A histidine sits on a helix of the target, structural protein P5 from a Bacteroidaceae bacterium, with a tyrosine and an arginine for neighbours. The binding site stretches from this helix across nearby loops, and a helical minibinder of 65 residues lies against it.

Target sequence: MNYEFKQPLGIRNNNPLNIRRSKTLWKGESPLPAPRGECFCKFSSMEWGLRAAFCLLRTYANKYRLCCVRDIINRWAPPTENDTASYIRHVCQLTGFGGNQRLTEKDWPRLVKAMARMECGVDIDDETIAKAFLLYRKTP

Starting binder: MTPSQRRRLRRQERKIRQAIANGRTEAFREWALDVLDNYQREMGDDPEAAAAIRRMRRLLDEAAQ

Computed backbone of the complex, before any changes:
């Protein structure tokens, strides 16, 4: 029997967007601590981890009115901790979105795929993204 | 180095090591090199930062082989 010997922490935690822990647990988030040295959420499946990302985008859009790549990434990956300008530029290149283009929920699967490439170098397949987006739509 | 500069270097190295373990993509490599070029210009005079940037470039180069 062949085993995958190592997977990066984003994959092992089912959290390719590196969502950080807070005092409130996400649906599908493990209550157990993430591996030592990391403060990132661990989810029971990739679909639950990706759903959490869609829920954050909903909060950005509805509560903070952050609806374009530039505004979303500026909050997701702020310049005090990232090269935010480069992140924005490469997300726009990968997605074809303009930096100030207003996005809606139909655009979020493509955006999240690009962000996972930036966060941990993973190209999440279309089936997994689609399942997660369906889960997001069905679970308030 | 400032605390913010240390956080940015540490975060970038973590992302590079994750991506290499995942079987690197060209889009990630292009982005990572741009970030390292920007960090070299901003903080490359600091010996600790320069060492970190060299280490990250070596990781990306070895992964390309």
């Amino acid at each position: 029997m062949n085993y995958e010997f190592k997977q990066p922490l984003g994959i092992r935690n089912n959290n390719p967007l590196n969502i950080r822990r807070s005092k409130t647990l996400w649906k599908g988030e493990s209550p157990l601590p993430a591996p030592r040295g990391e403060c990132f959420c661990k989810f029971s499946s990739m679909e639950w981890g990706l759903r959490a990302a869609f829920c954050l985008l909903r909060t950005y859009a509805n509560k903070y009115r952050l609806c374009c790549v530039r505004d979303i990434i500026n909050r997701w990956a702020p310049p005090t901790e990232n090269d935010t300008a480069s992140y924005i530029r490469h997300v726009c290149q990968l997605t074809g979105f303009g930096g100030n283009q207003r996005l809606t929920e139909k655009d979020w699967p493509r955006l999240v795929k690009a962000m996972a490439r930036m966060e941990c170098g993973v190209d999440i397949d279309d089936e997994t993204i689609a399942k997660a987006f369906l889960l997001y739509r069905k679970t308030p | 180095m400032t605390p913010s500069q240390r956080r940015r270097l540490r975060r970038q190295e973590r992302k590079i090591r994750q991506a290499i373990a995942n079987g690197r993509t060209e889009a990630f490599r292009e982005w990572a090199l741009d970030v390292l070029d920007n960090y070299q210009r901003e903080m490359g005079d600091d010996p600790e930062a320069a060492a970190a940037i060299r280490r990250m470039r070596r990781l990306l180069d070895e992964a390309a082989q």

All structures and outcomes here are computed, and no experiment supports the judgements of binding. Each round makes one or more replacements in the template, the best binder so far, and is compared with it.

## Round 1: Arg7

Binder Arg7, in the first helix, only grazes target Thr80 and Glu81. What does p.Arg7Trp do?

Result: Predicted affinity falls sharply, and the template stays. No reliable binding pose emerges. A bulky, uncharged ring may suit this polar, acidic edge poorly, although the old contacts are too faint to explain so large a loss.

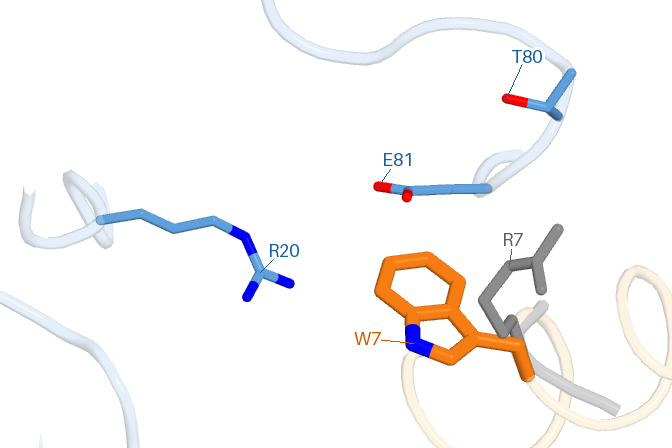
The p.Arg7Trp variant laid onto the earlier pose, with the old side chain gray, the new one orange, and target Arg20, Thr80 and Glu81 blue. The close-ups each come from a single predicted structure, whose polar contacts are dashed; some don't hold up in repeat predictions, and the text doesn't count them.

## Round 2: Ser4

Near the start of the first helix, binder Ser4 hydrogen-bonds to the backbone of target Thr80. How does p.Ser4Pro compare?

Result: The variant is predicted to bind worse and is dropped. Pro4 merely brushes Thr80. Proline has neither a hydroxyl nor a backbone NH to donate, so the lost hydrogen bond is the likely cost.

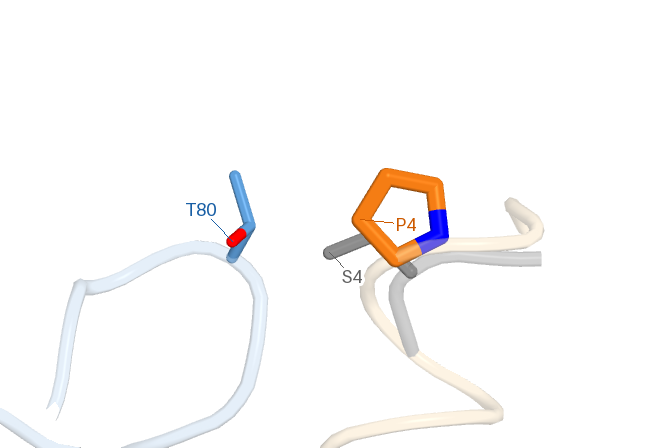
The p.Ser4Pro replacement beside target Thr80.

## Round 3: Thr25

Binder Thr25, in the loop between the first two helices, makes faint contact with target Gly121. What follows from p.Thr25Val?

Result: The modelled interface improves, and this variant becomes the template. Val25 has no lasting contact with the target, but the pose shifts. Binder Arg24 now rests on target Val122, Ala27 on Gly121, and Phe28 on Cys120. Binder Arg11 and Lys15 lose their salt bridges to target Glu81 and Glu119, and binder Gln18 leaves Cys120. The benefit seems indirect, perhaps arising from how the loop settles.

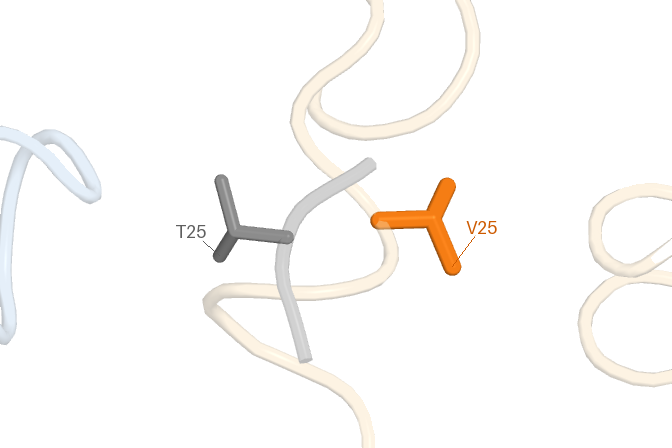
The p.Thr25Val replacement, with the old binder laid onto the new pose and no target residue near enough to draw.

## Round 4: Asn22 and Phe28

Binder Asn22 ends the first helix against target Pro8, while Phe28, in the second helix, lies on target Cys120 and Gly121. What is the effect of p.Asn22Gly/p.Phe28Met?

Result: The pair scores far below the template and is set aside. Gly22 forms a backbone-to-backbone hydrogen bond with target Lys6, and Met28 keeps only Gly121. Elsewhere, binder Arg11 regains its salt bridge to target Glu81, Arg14 meets Phe40, and Lys15 hydrogen-bonds to Asn82. Lost packing may outweigh these gains, but this round cannot apportion the blame.

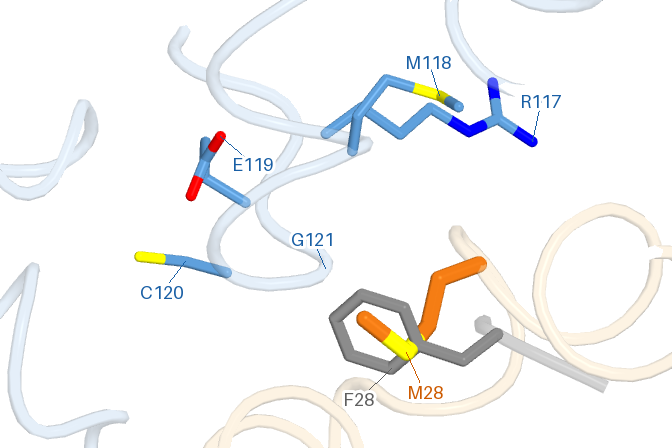
The p.Phe28Met replacement beside target residues Arg117 to Gly121.

## Round 5: Phe28

With binder Asn22 left in place, what does p.Phe28Met alone do to the ring's contact with target Cys120 and Gly121?

Result: It is predicted to be very harmful and is not kept. Met28 just skims target Arg117 and Met118. The same gains appear in the first helix, but binder Arg11 loses a hydrogen bond to target Asn82, and binder Arg24 leaves Val122. A flat ring probably covers the backbone around glycine better than a flexible chain does. This replacement could account for the previous loss by itself.

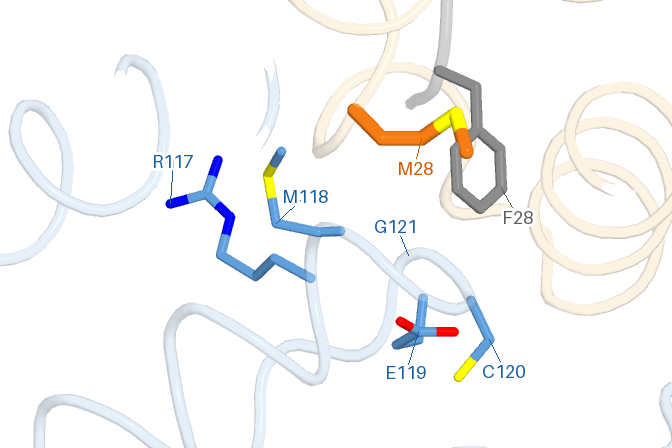
The lone p.Phe28Met replacement with target Arg117, Met118, Glu119, Cys120 and Gly121.

## Round 6: Ala27 and Phe28

Binder Ala27 touches target Gly121, and Phe28 covers both Gly121 and Cys120. How does p.Ala27Ile/p.Phe28Tyr fare?

Result: The modelled interface deteriorates badly, so the template stands. The variant has no dependable pose. Isoleucine adds branched bulk and tyrosine adds a hydroxyl. Either might crowd this close approach to the target's backbone.

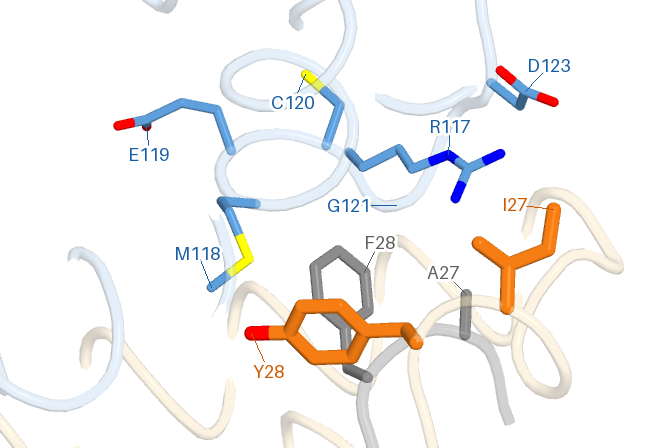
The p.Ala27Ile/p.Phe28Tyr replacements near target Arg117 to Gly121 and Asp123.

## Round 7: Gly23 and Asp34

Binder Gly23, in the loop, scarcely reaches target Lys6. Asp34, in the second helix, forms a salt bridge with target Arg89 and a hydrogen bond with His90. What comes of p.Gly23Ser/p.Asp34Lys?

Result: Predicted affinity falls steeply, and neither replacement is kept. The binder cannot be placed with confidence. Lysine would bring a positive charge up to Arg89, a plausible cause, though losing glycine could also strain the loop.

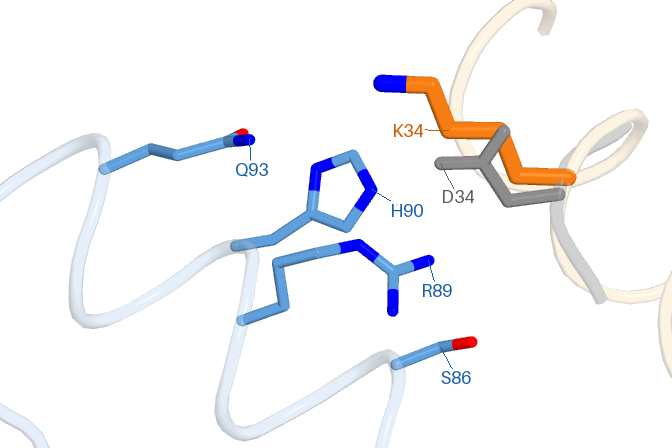
The p.Asp34Lys replacement laid onto the earlier pose, near target Ser86, Arg89, His90 and Gln93.

## Round 8: Arg24

From the loop, binder Arg24 lies against target Pro8, Gly121 and Val122. What happens with p.Arg24Met?

Result: This variant is predicted to bind far worse and is discarded. Its pose is uncertain. Methionine looks compatible with these nonpolar neighbours, so arginine's reach or charged tip may matter in a way the contacts do not reveal.

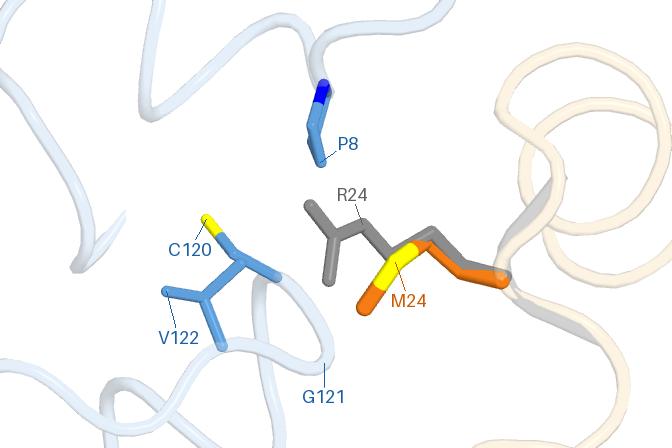
The p.Arg24Met variant laid onto the earlier pose, beside target Pro8, Cys120, Gly121 and Val122.

## Round 9: Ala21

Late in the first helix, binder Ala21 lightly touches target Phe5 and Lys6. What does p.Ala21Leu bring?

Result: It scores far below the template, which is retained. No trustworthy pose is found. Leucine may need more room than this spot offers, but such light contacts leave the cause unclear.

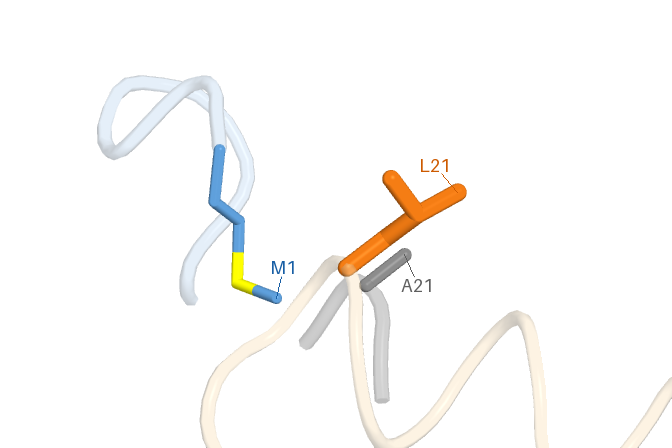
The p.Ala21Leu replacement with target Met1.

## Round 10: Ala27 and Tyr39

Binder Ala27 sits on target Gly121. Farther along the second helix, Tyr39 leans on target Asp83 and hydrogen-bonds to its backbone. How does p.Ala27Gln/p.Tyr39Arg perform?

Result: The combination is predicted to be very harmful and goes no further. The binder finds no convincing position. Arginine could pair with Asp83 in principle, but may not reproduce the ring's fit. Ala27 is also enlarged, as in round 6, and neither round tests that on its own.

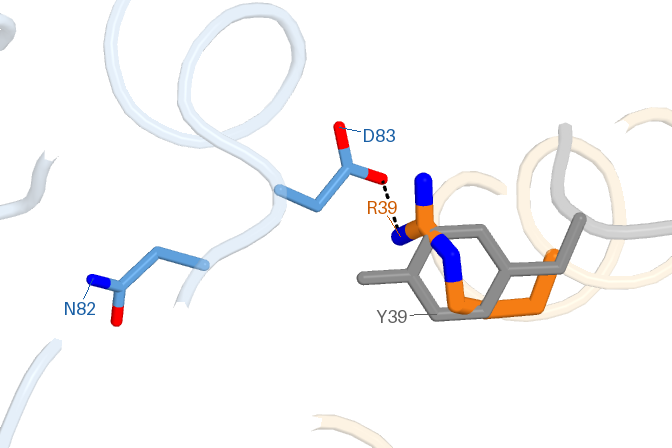
The p.Tyr39Arg replacement near target Asn82 and Asp83.

## Round 11: Asn22

Binder Asn22 rests against target Pro8. What does an aromatic ring do here, in p.Asn22Tyr?

Result: Predicted affinity falls a long way, and Asn22 stays. The model offers no secure pose. Aromatic rings often stack on proline, but this one may be too large for the end of the helix, where compact asparagine fits.

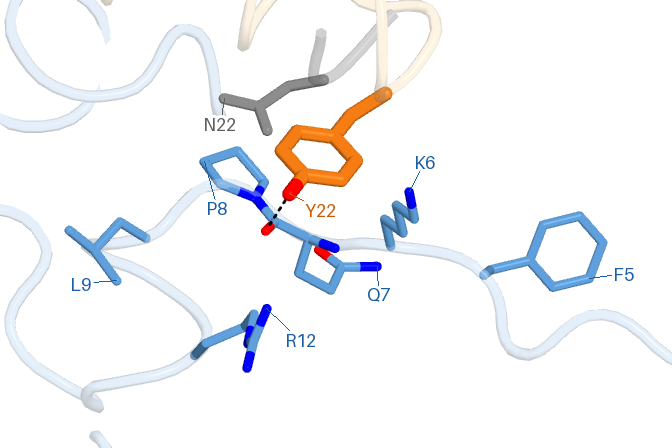
The p.Asn22Tyr replacement near target Phe5 to Leu9 and Arg12.

## Round 12: Arg24 and Val35

Binder Arg24 contacts target Pro8, Gly121 and Val122, while Val35, in the second helix, touches target Asp83. Where does p.Arg24Leu/p.Val35Ile lead?

Result: The modelled interface deteriorates severely, and the template is unchanged. Again the pose is unresolved. As in round 8, a nonpolar side chain takes arginine's place, which may be enough to explain the loss. The effect of Ile35 remains unknown.

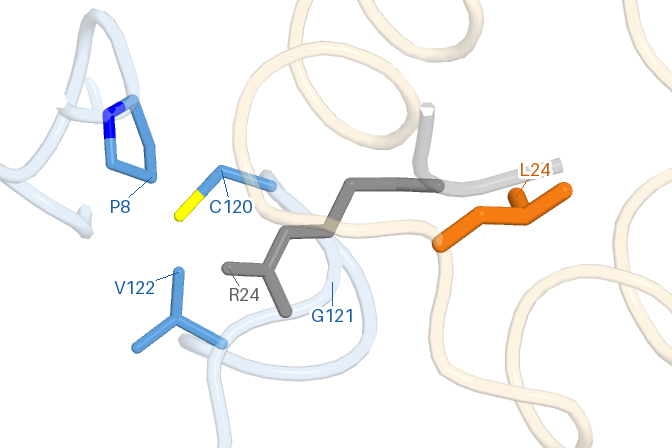
The p.Arg24Leu replacement beside target Pro8, Cys120, Gly121 and Val122.

## Round 13: Val25 and Trp31

Binder Val25 has no persistent target contact. Trp31, in the second helix, nestles among target Ser86, Tyr87, His90 and Met118. What does p.Val25Ser/p.Trp31Tyr produce?

Result: The variant is predicted to bind better, and both replacements enter the template. Ser25 touches target Gly121, and Tyr31 keeps the same partners as tryptophan. As the pose shifts, binder Arg11 gains a salt bridge to target Glu119, while binder Lys15 lies against Glu119 and hydrogen-bonds to the backbone of Met118. Binder Arg24, Ala27 and Phe28 give up the contacts they gained in round 3. The smaller side chains may let the first helix seat better, but neither can be credited alone.

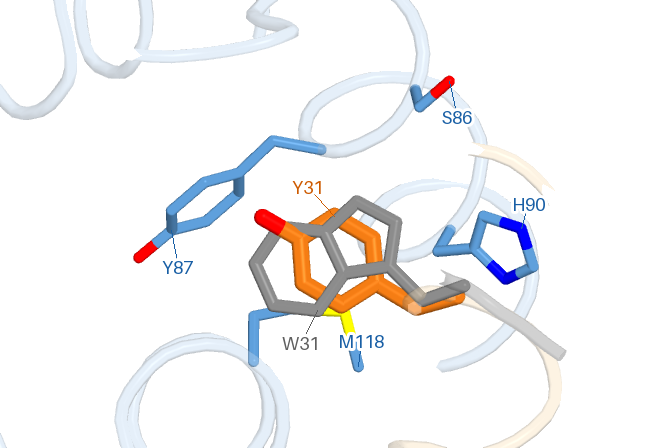
The p.Trp31Tyr replacement among target Ser86, Tyr87, His90 and Met118.

## Round 14: Asn38

Binder Asn38, in the second helix, hydrogen-bonds to target Asp83 and Ser86. How does the similarly shaped side chain of p.Asn38Asp compare?

Result: It scores far below the template and is rejected. No clear pose remains. Aspartate lacks the amide's hydrogen-bond donor and puts a negative charge beside Asp83, so attraction probably turns into repulsion.

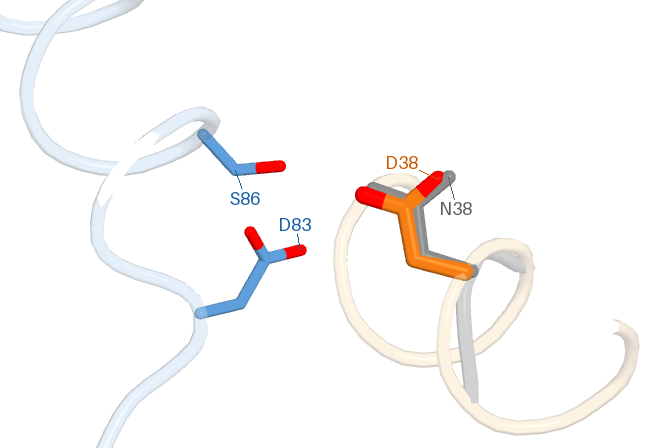
The p.Asn38Asp variant laid onto the earlier pose, beside target Asp83 and Ser86.

## Round 15: Arg8 and Lys15

In the first helix, binder Arg8 lies along target Thr80, Glu81 and Asn82. Lys15 touches target Glu119 and hydrogen-bonds to the backbone of Met118. What is the outcome of p.Arg8Gln/p.Lys15Asp?

Result: The variant is predicted to bind much worse, and the template holds. Its placement is unreliable. Both replacements remove positive charge near target glutamates, and Asp15 would probably repel Glu119. Their separate shares are unknown.

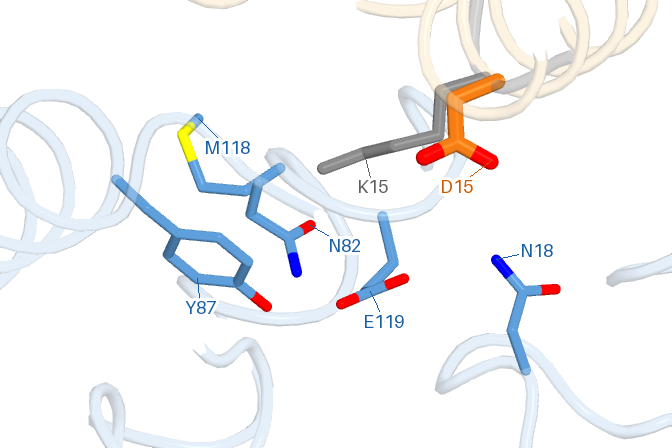
The p.Lys15Asp replacement laid onto the earlier pose, near target Asn18, Asn82, Tyr87, Met118 and Glu119.

## Round 16: Arg7

Binder Arg7 still only brushes target Thr80 and Glu81. What does p.Arg7Lys do?

Result: The replacement is predicted to be harmless, with about the same standing as the template, which keeps Arg7. Lys7 rests against Glu81. Together with round 1, this suggests that the position suits a flexible, positive side chain.

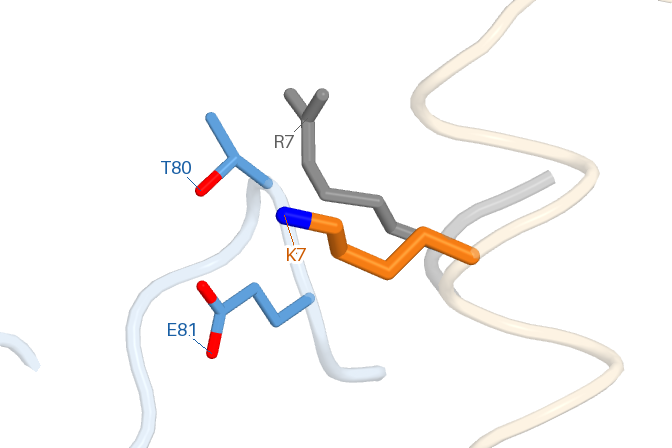
The p.Arg7Lys replacement beside target Thr80 and Glu81.

## What the predictions favor

The best design is the template from round 13, which differs from the start by p.Thr25Ser/p.Trp31Tyr. It is predicted to bind far better than the starting binder, and its interface is modelled with confidence.

Final binder: MTPSQRRRLRRQERKIRQAIANGRSEAFREYALDVLDNYQREMGDDPEAAAAIRRMRRLLDEAAQ

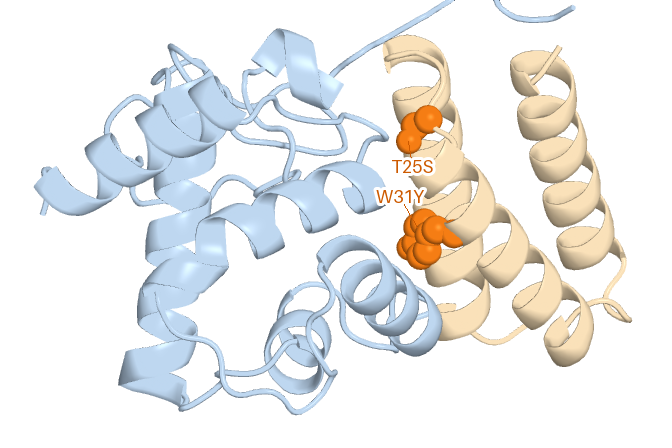
The whole final complex, with the target pale blue, the binder pale orange, and side chains that differ from the start as orange spheres.

On the binder's first helix, the predictions favor positive side chains at 7, 8, 11, 14 and 15, facing a region with target Glu38, Glu81 and Glu119. Arg11 and Arg14 form salt bridges but are never themselves replaced. Position 4 favors a hydrogen-bond donor for the backbone of target Thr80.

Around the binder's loop, they favor compact Ala21 and Asn22 by target Pro8, arginine at 24 despite its loss of contacts as the pose shifts, and small serine at 25, tested only alongside Tyr31.

On the second helix, they favor phenylalanine at 28 over target Met118 and Gly121, and an aromatic ring at 31 against Tyr87 and His90. Asp34 complements target Arg89, while Asn38 and Tyr39 hydrogen-bond to target Asp83.

The clearest things to avoid are proline at 4, bulk at 21 or 22, tryptophan at 7, methionine at 24 or 28, and an acid at 38. Paired replacements also caution, less firmly, against enlarging Ala27 or reversing the charge at 15 or 34.